An antibody Fv against a Bacteroides sulphohydrolase C-terminal domain-containing protein

The target is an N-sulphoglucosamine sulphohydrolase C-terminal domain-containing protein from Bacteroides sp., possibly just one domain of it: MLRNPGNSFRDHVNAIIKRGSFLGRTVKTREWRYTEWDEGRKGTELYDQLNDPLEYNNLAGDPAYDSLKAVMKSLIIHPDSN

The starting binder is an antibody Fv: VH: EVQLVQSGPELKKPGASVKVSCKASGYAFTNDVMNWVRQAPGQGLEWMGWIQLFLREPTYADDFKGRFVFSLDTSVSTAYLQISSLKAEDTAVYYCERNTYPNNWGQGTLVTVSS VL: DIQVTQSPSSLSASVGDRVTITCITSTDISNKLNWYQQKPGKVPKLLISGATTLQPGVPSRFSGSGSGTDFTLTISSLQPEDVATYYCLQRHSSPYTFGQGTKVEIK

Predicted starting complex, target first:
């Protein structure tokens, strides 16, 4: 029996990128890459890694992806999280 | 090439049910958001809602909460629209529409409900 | 729900004329408005996304402008193949809302 659930999210990697005076926090799964610049104050990015591997189309502003952004954001490692 | 191929026309009596399929090809279906759009004869376009495949969550416009159900089967890359307790006013062409780049529409499925 | 009022409901123009179609929304939707073309008997086709971004393969005589609540689709020089009904769609928030459509004919 074949079962094809939605995206997993268990296999993810985090990265921190410094751009001048502020940080980008990125989380990537096989299917998605999500980035917050200055904790979102300088922008956010969401890219479809399967259909848009060259990252031409930022989906962060599309309301159809709001739930996904929340899931991806929850995977970002924060120094003071408990 | 991205393609959305819908099931053929349906002729139904009031009270029956119908299930329209929309088979996708040419892209990674599991990252998609599939919209459903209705067009009654001679009328404009009406957004019914979407189903996001990555979290399997449907969203319905208010007029489509209840008798209208979006579903999917990722093993065959197919989205479905099911309408129960069909009424004459459900007579329309039903389109599936891919939310992301490249945008694409299914060819439409005419559902006719008459006594 | 965001209301979208599209005008005119129909228009008739000559080949070569400049044609404008407007959509007004009940709230500020930033640039989250799409324009679609539906030729008779055909499926809708996306022309412009994000108020101003022309889609690949769409002739350059089509353009979109506006932000906030007032949006315009312009056909700079109407051609016979542009006979269609045009729809705007706000995609700022669910539920998405279509304008009622503008039927464009050649006189």
């Amino acid at each position: 029996m074949l079962r094809n659930p939605g995206n997993s999210f268990r296999d993810h990697v985090n990265a921190i990128i410094k751009r001048g005076s502020f940080l980008g926090r990125t989380v990537k799964t096989r299917e998605w890459r999500y980035t917050e610049w200055d904790e979102g104050r300088k922008g956010t990015e969401l890219y479809d890694q399967l259909n848009d591997p060259l990252e031409y189309n930022n989906l962060a502003g599309d309301p159809a992806y709001d739930s996904l952004k929340a899931v991806m954001k929850s995977l970002i490692i924060h120094p003071d999280s408990n | 090439e991205v393609q959305l191929v819908q099931s053929g026309p349906e002729l139904k009596k009031p009270g029956a049910s119908v299930k329209v399929s929309c088979k996708a090809s040419g892209y990674a279906f599991t990252n998609d958001v599939m919209n459903w759009v209705r067009q009654a004869p001679g009328q404009g376009l009406e957004w019914m809602g979407w189903i996001q495949l990555f979290l399997r969550e449907p969203t319905y416009a208010d007029d489509f909460k209840g008798r209208f159900v979006f579903s999917l089967d990722t093993s065959v890359s197919t989205a479905y629209l099911q309408i129960s307790s069909l009424k004459a006013e459900d007579t329309a062409v039903y389109y599936c529409e891919r939310n992301t780049y490249p945008n694409n529409w299914g060819q439409g499925t005419l559902v006719t409900v008459s006594s | 729900d965001i209301q979208v009022t599209q005008s005119p409901s129909s228009l008739s123009a000559s080949v070569g004329d400049r044609v404008t179609i407007t959509c007004i929304t009940s709230t500020d939707i930033s640039n989250k408005l799409n324009w679609y073309q539906q030729k008779p008997g055909k499926v809708p086709k996306l022309l412009i996304s994000g108020a101003t971004t022309l889609q690949p393969g769409v002739p350059s005589r089509f353009s979109g402008s506006g932000s906030g609540t007032d949006f315009t689709l312009t056909i700079s020089s109407l051609q016979p193949e542009d006979v269609a009904t045009y729809y705007c769609l706000q995609r700022h928030s669910s539920p998405y809302t279509f304008g009622q459509g503008t039927k464009v004919e050649i006189k």

The site is mostly loops, including E31, Q49 to N51 and G61 to Y65, with W32 and D48 on strands and S67, L68 and V71 in a helix. Target residues have no prefix; H: and L: mark the antibody's heavy and light chains, each numbered sequentially. Every structure and outcome here is a model's prediction, not a measurement. We compare each candidate with the parent sequence, the best design so far.

We begin with H:N31K in CDR-H1. The asparagine packs against W32, D48 and L50, and hydrogen-bonds to D48 and the backbone of E31. With lysine, predicted binding is far weaker. No reliable pose emerges. A positive charge might seem to suit these acidic neighbours, but lysine probably cannot reproduce the short amide's hydrogen bonds.

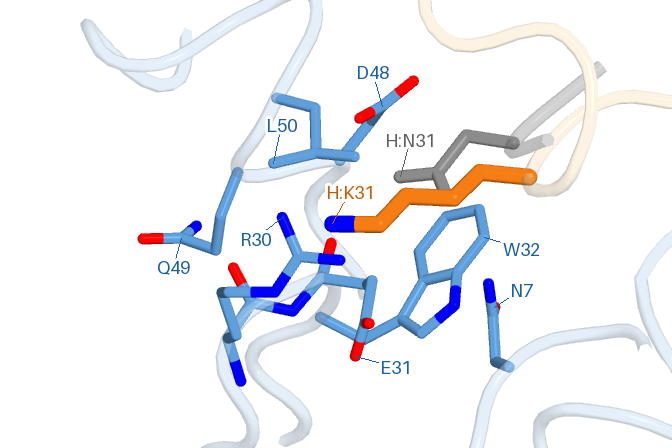
H:N31K overlaid on the parent pose near E31, W32, D48 and L50, with the old side chain gray, the new one orange and target residues blue. In every panel, a dashed line is a polar contact in that particular model; the text follows the consensus of the predictions, so the two can differ.

Next comes H:F54Y/L:H92S. The CDR-H2 phenylalanine rests on W32, Y65 and L68, while the CDR-L3 histidine only grazes P63. Predicted binding is stronger, and this candidate becomes the parent sequence. The tyrosine keeps W32 and L68 and trades Y65 for E31; the serine still just grazes P63. Elsewhere, H:N31 gains a backbone hydrogen bond to Y65, and H:L55 packs on L68. A hydroxyl may suit the polar edge of this hydrophobic patch, but neither substitution can take the credit alone.

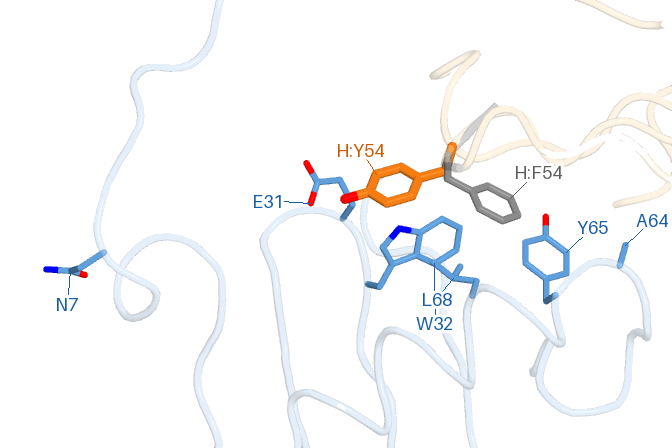
H:F54Y beside E31, W32, Y65 and L68.

L:K32Y replaces a CDR-L1 lysine that merely brushes G61. The result is much weaker predicted binding. There is no dependable pose to inspect, and so faint a contact does little to explain the loss.

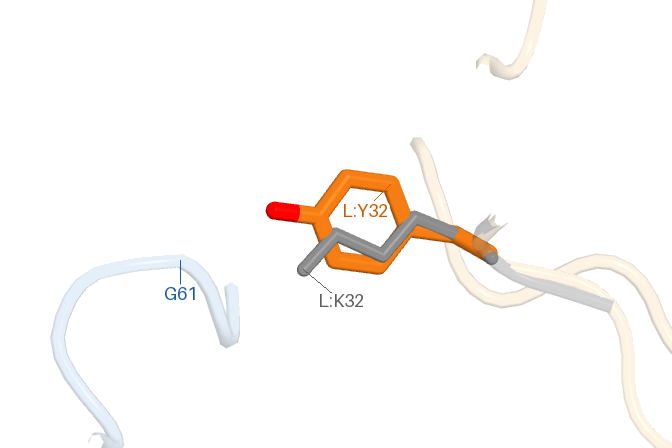
L:K32Y overlaid on the parent pose near G61.

In CDR-H3, H:R98L changes an arginine that scarcely reaches N51. Predicted binding weakens sharply. The model cannot place the antibody with confidence. The arginine may support the loop's shape or the pairing of the chains, though its target contacts cannot tell us.

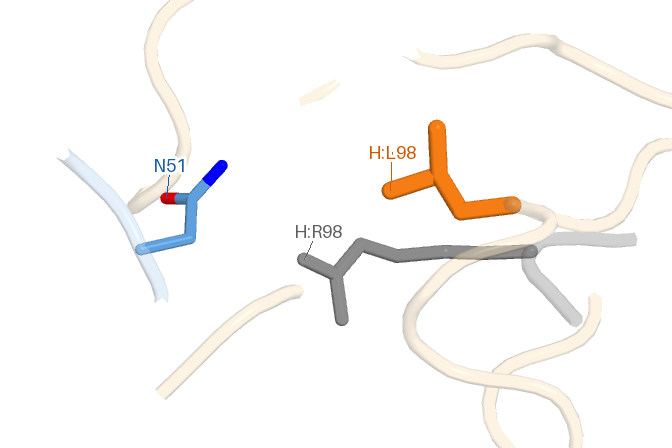
H:R98L overlaid on the parent pose near N51.

L:K32R returns to the lysine beside G61, this time keeping the charge. Predicted binding is far weaker. The arginine packs on G61 and L:R91 gains a salt bridge with D62, while H:N31 loses its backbone bond to Y65. Since tyrosine also fares badly here, charge alone seems insufficient; perhaps either bulkier group disturbs how the antibody sits.

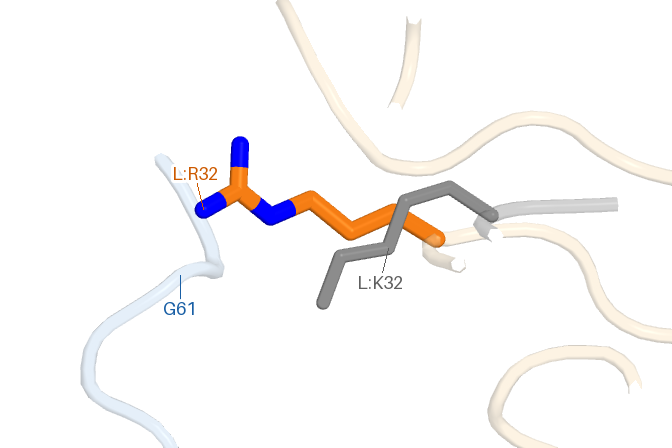
L:K32R beside G61.

H:L53A shortens a CDR-H2 leucine that has no steady contact with the target. Here predicted binding is stronger, so we carry this forward as the parent sequence. The alanine makes no steady contact either. However, H:N31 now packs on E31, H:D32 hydrogen-bonds to Y65, and L:R91 forms a salt bridge with D62. The effect is presumably indirect, with less bulk letting the neighbouring loops settle against the target.

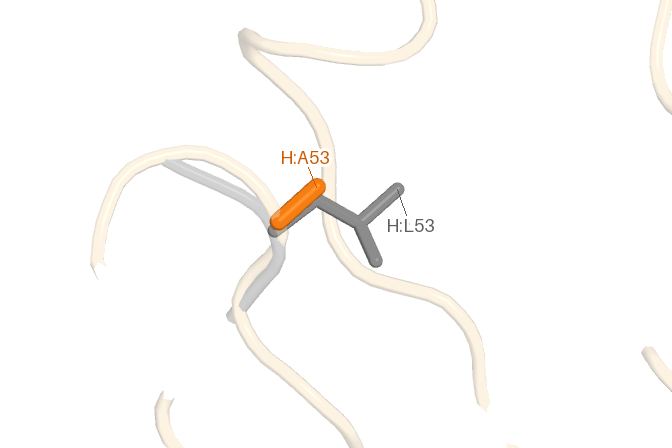
H:L53A, with no target residue close enough to draw.

Now consider H:A28N/H:Y54F. The alanine packs on L50 and makes a backbone hydrogen bond to N51; the tyrosine lies against E31, W32 and L68. Predicted binding is about the same, and the parent sequence stays. The asparagine keeps the alanine's contacts, the phenylalanine swaps E31 back for Y65, and H:D32 loses its bond to Y65. Either ring seems workable at H:54, although the paired substitutions could be offsetting each other.

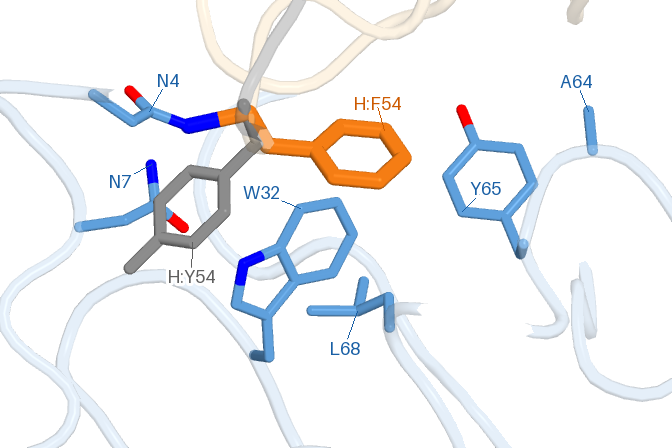
H:Y54F near W32, Y65 and L68, with the parent binder overlaid on the new pose.

H:W50S concerns the CDR-H2 tryptophan that covers P63 and A64. This gives far weaker predicted binding. The serine makes no steady target contact. A broad aromatic face is a good partner for proline and alanine, and serine is probably too small and polar to replace it.

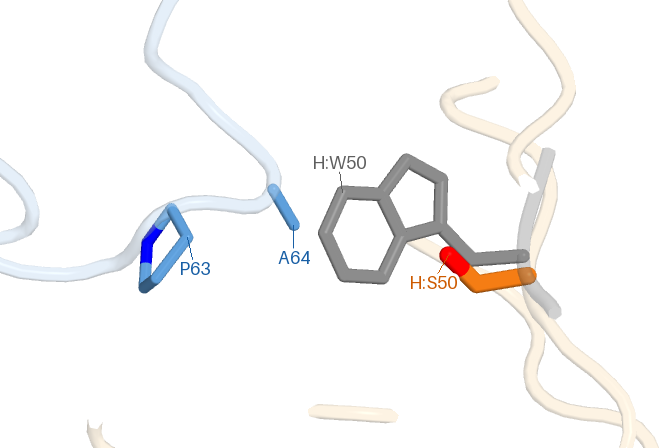
H:W50S beside P63 and A64.

H:N31G removes the side chain that packs among E31, W32, D48 and L50 and hydrogen-bonds to E31 and D48. Predicted binding is weaker. Only the backbone bond to Y65 survives. The loss is milder than with lysine, perhaps because glycine gives up contacts without forcing anything unsuitable into the space.

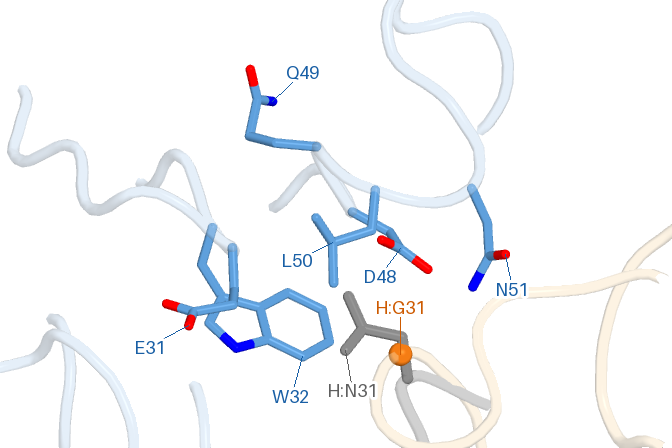
H:N31G among E31, W32, D48 and L50.

With H:Y101Q we change a CDR-H3 tyrosine in glancing contact with N57. Predicted binding is essentially unchanged, and we keep the parent sequence. The glutamine touches N57 just as lightly, and H:N31 stops packing on E31. The aromatic ring appears to contribute little at this edge.

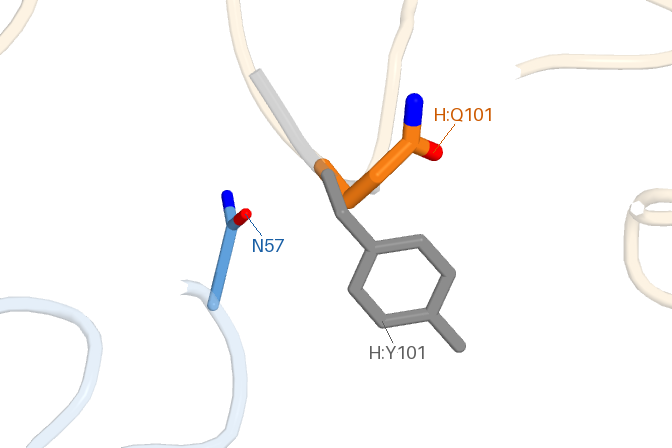
H:Y101Q beside N57.

H:N31R/H:L55T alters both the asparagine bonded to E31, D48 and Y65 and the CDR-H2 leucine lying on S67 and L68. Together they make predicted binding much weaker. No convincing pose is found. Arginine may share lysine's difficulty, while threonine offers the helix less hydrophobic surface, but we cannot divide the blame.

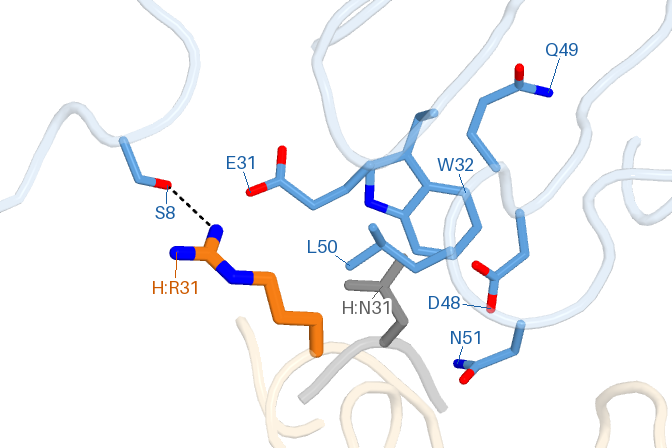
H:N31R among E31, W32, D48 and L50.

In H:Q52W/L:S92I, the original CDR-H2 glutamine lightly touches W32, A64, Y65 and L68, and the serine skims P63. Predicted binding comes out far weaker. The antibody's placement is uncertain. Both replacements are larger and more hydrophobic, so crowding is plausible, though either could be responsible.

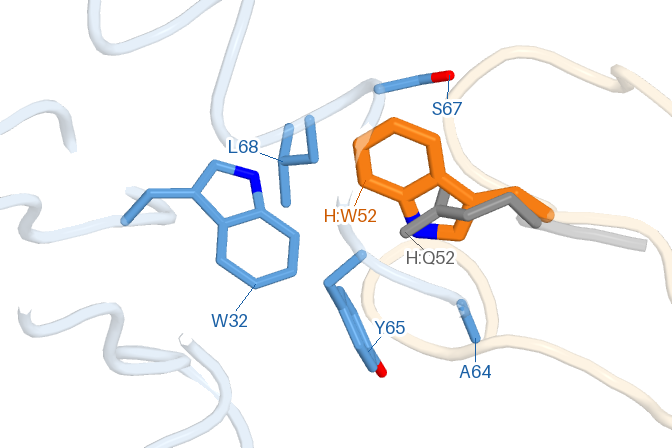
H:Q52W overlaid on the parent pose near W32, A64, Y65 and L68.

L:R91M replaces the CDR-L3 arginine that forms the salt bridge with D62. We find a large weakening of predicted binding. No trustworthy pose remains. Methionine keeps much of the length but has no charge, which suggests that D62 needs a positive, hydrogen-bonding partner.

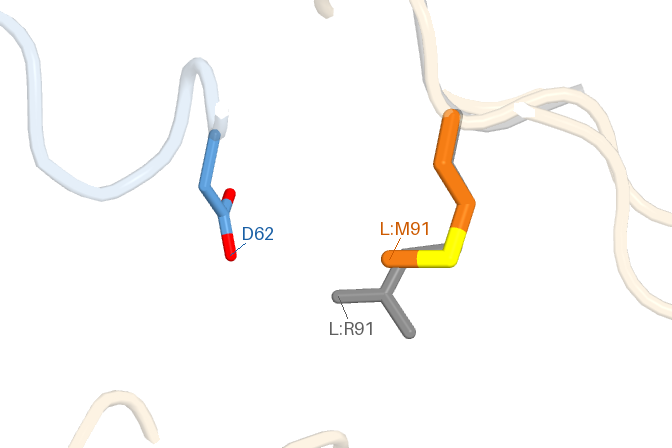
L:R91M overlaid on the parent pose near D62.

H:N31I puts a hydrophobic side chain of similar size in place of the asparagine, with its packing and its bonds to E31, D48 and Y65. Predicted binding is much weaker. Isoleucine still packs on E31, W32 and L50, but the hydrogen bonds and the D48 contact are gone. Taken with the other variants here, this suggests that the pocket needs a compact polar group and that filling it is not enough.

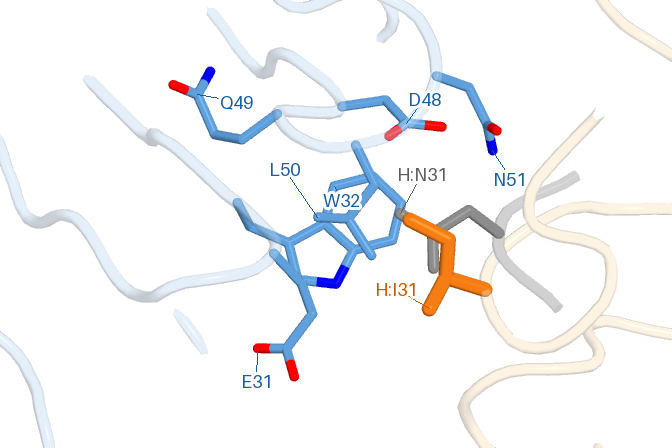
H:N31I among E31, W32, D48 and L50.

L:R91L/L:Y96W changes the CDR-L3 residues that hold D62, the arginine by a salt bridge and the tyrosine by a hydrogen bond. For this pair, predicted binding is far weaker. The model settles on no credible pose. Losing the charge could suffice, as the methionine candidate suggests, so the tryptophan's own effect remains unknown.

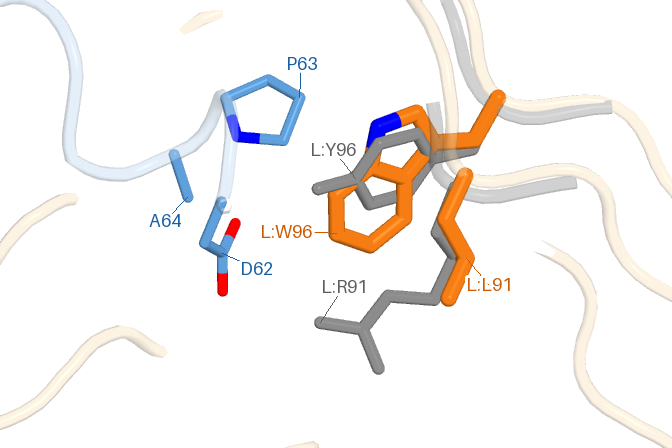
L:R91L/L:Y96W overlaid on the parent pose near D62, P63 and A64.

The best design overall carries H:L53A/H:F54Y/L:H92S. Its predicted binding is far stronger than that of the starting antibody, and its modelled interface is moderately confident. Its sequence is: VH: EVQLVQSGPELKKPGASVKVSCKASGYAFTNDVMNWVRQAPGQGLEWMGWIQAYLREPTYADDFKGRFVFSLDTSVSTAYLQISSLKAEDTAVYYCERNTYPNNWGQGTLVTVSS VL: DIQVTQSPSSLSASVGDRVTITCITSTDISNKLNWYQQKPGKVPKLLISGATTLQPGVPSRFSGSGSGTDFTLTISSLQPEDVATYYCLQRSSSPYTFGQGTKVEIK

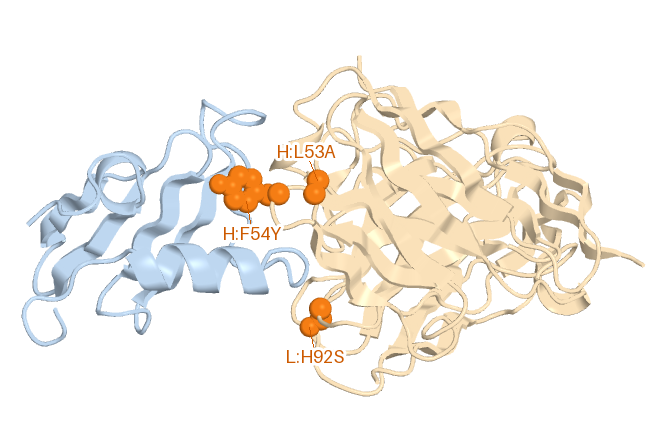
The whole final complex, with the target pale blue, the binder pale orange and the side chains that differ from the start as orange spheres.

So what does this target want? The predictions favor a short amide at H:31, hydrogen-bonding to D48 and the E31 backbone, and a broad aromatic at H:50 over P63 and A64. They favor arginine at L:91 opposite D62, which also takes hydrogen bonds from L:Y96 and H:N99. Against W32 and L68, tyrosine or phenylalanine appears to serve at H:54, with a small residue beside it at H:53. The modelled interface also uses H:A28 at L50 and N51, H:V33 on A64 and Y65, H:L55 on the helix, and hydrogen bonds from H:D32 to Y65 and H:E57 to S67, although H:D32 sits near the like charge of D48.

The predictions argue against long, hydrophobic or absent side chains at H:31, shrinking H:W50, neutralizing L:R91, and adding bulk at H:52 and L:92 together. They also favor leaving L:K32 and H:R98 alone: a residue that hardly meets the target can still matter greatly to predicted binding.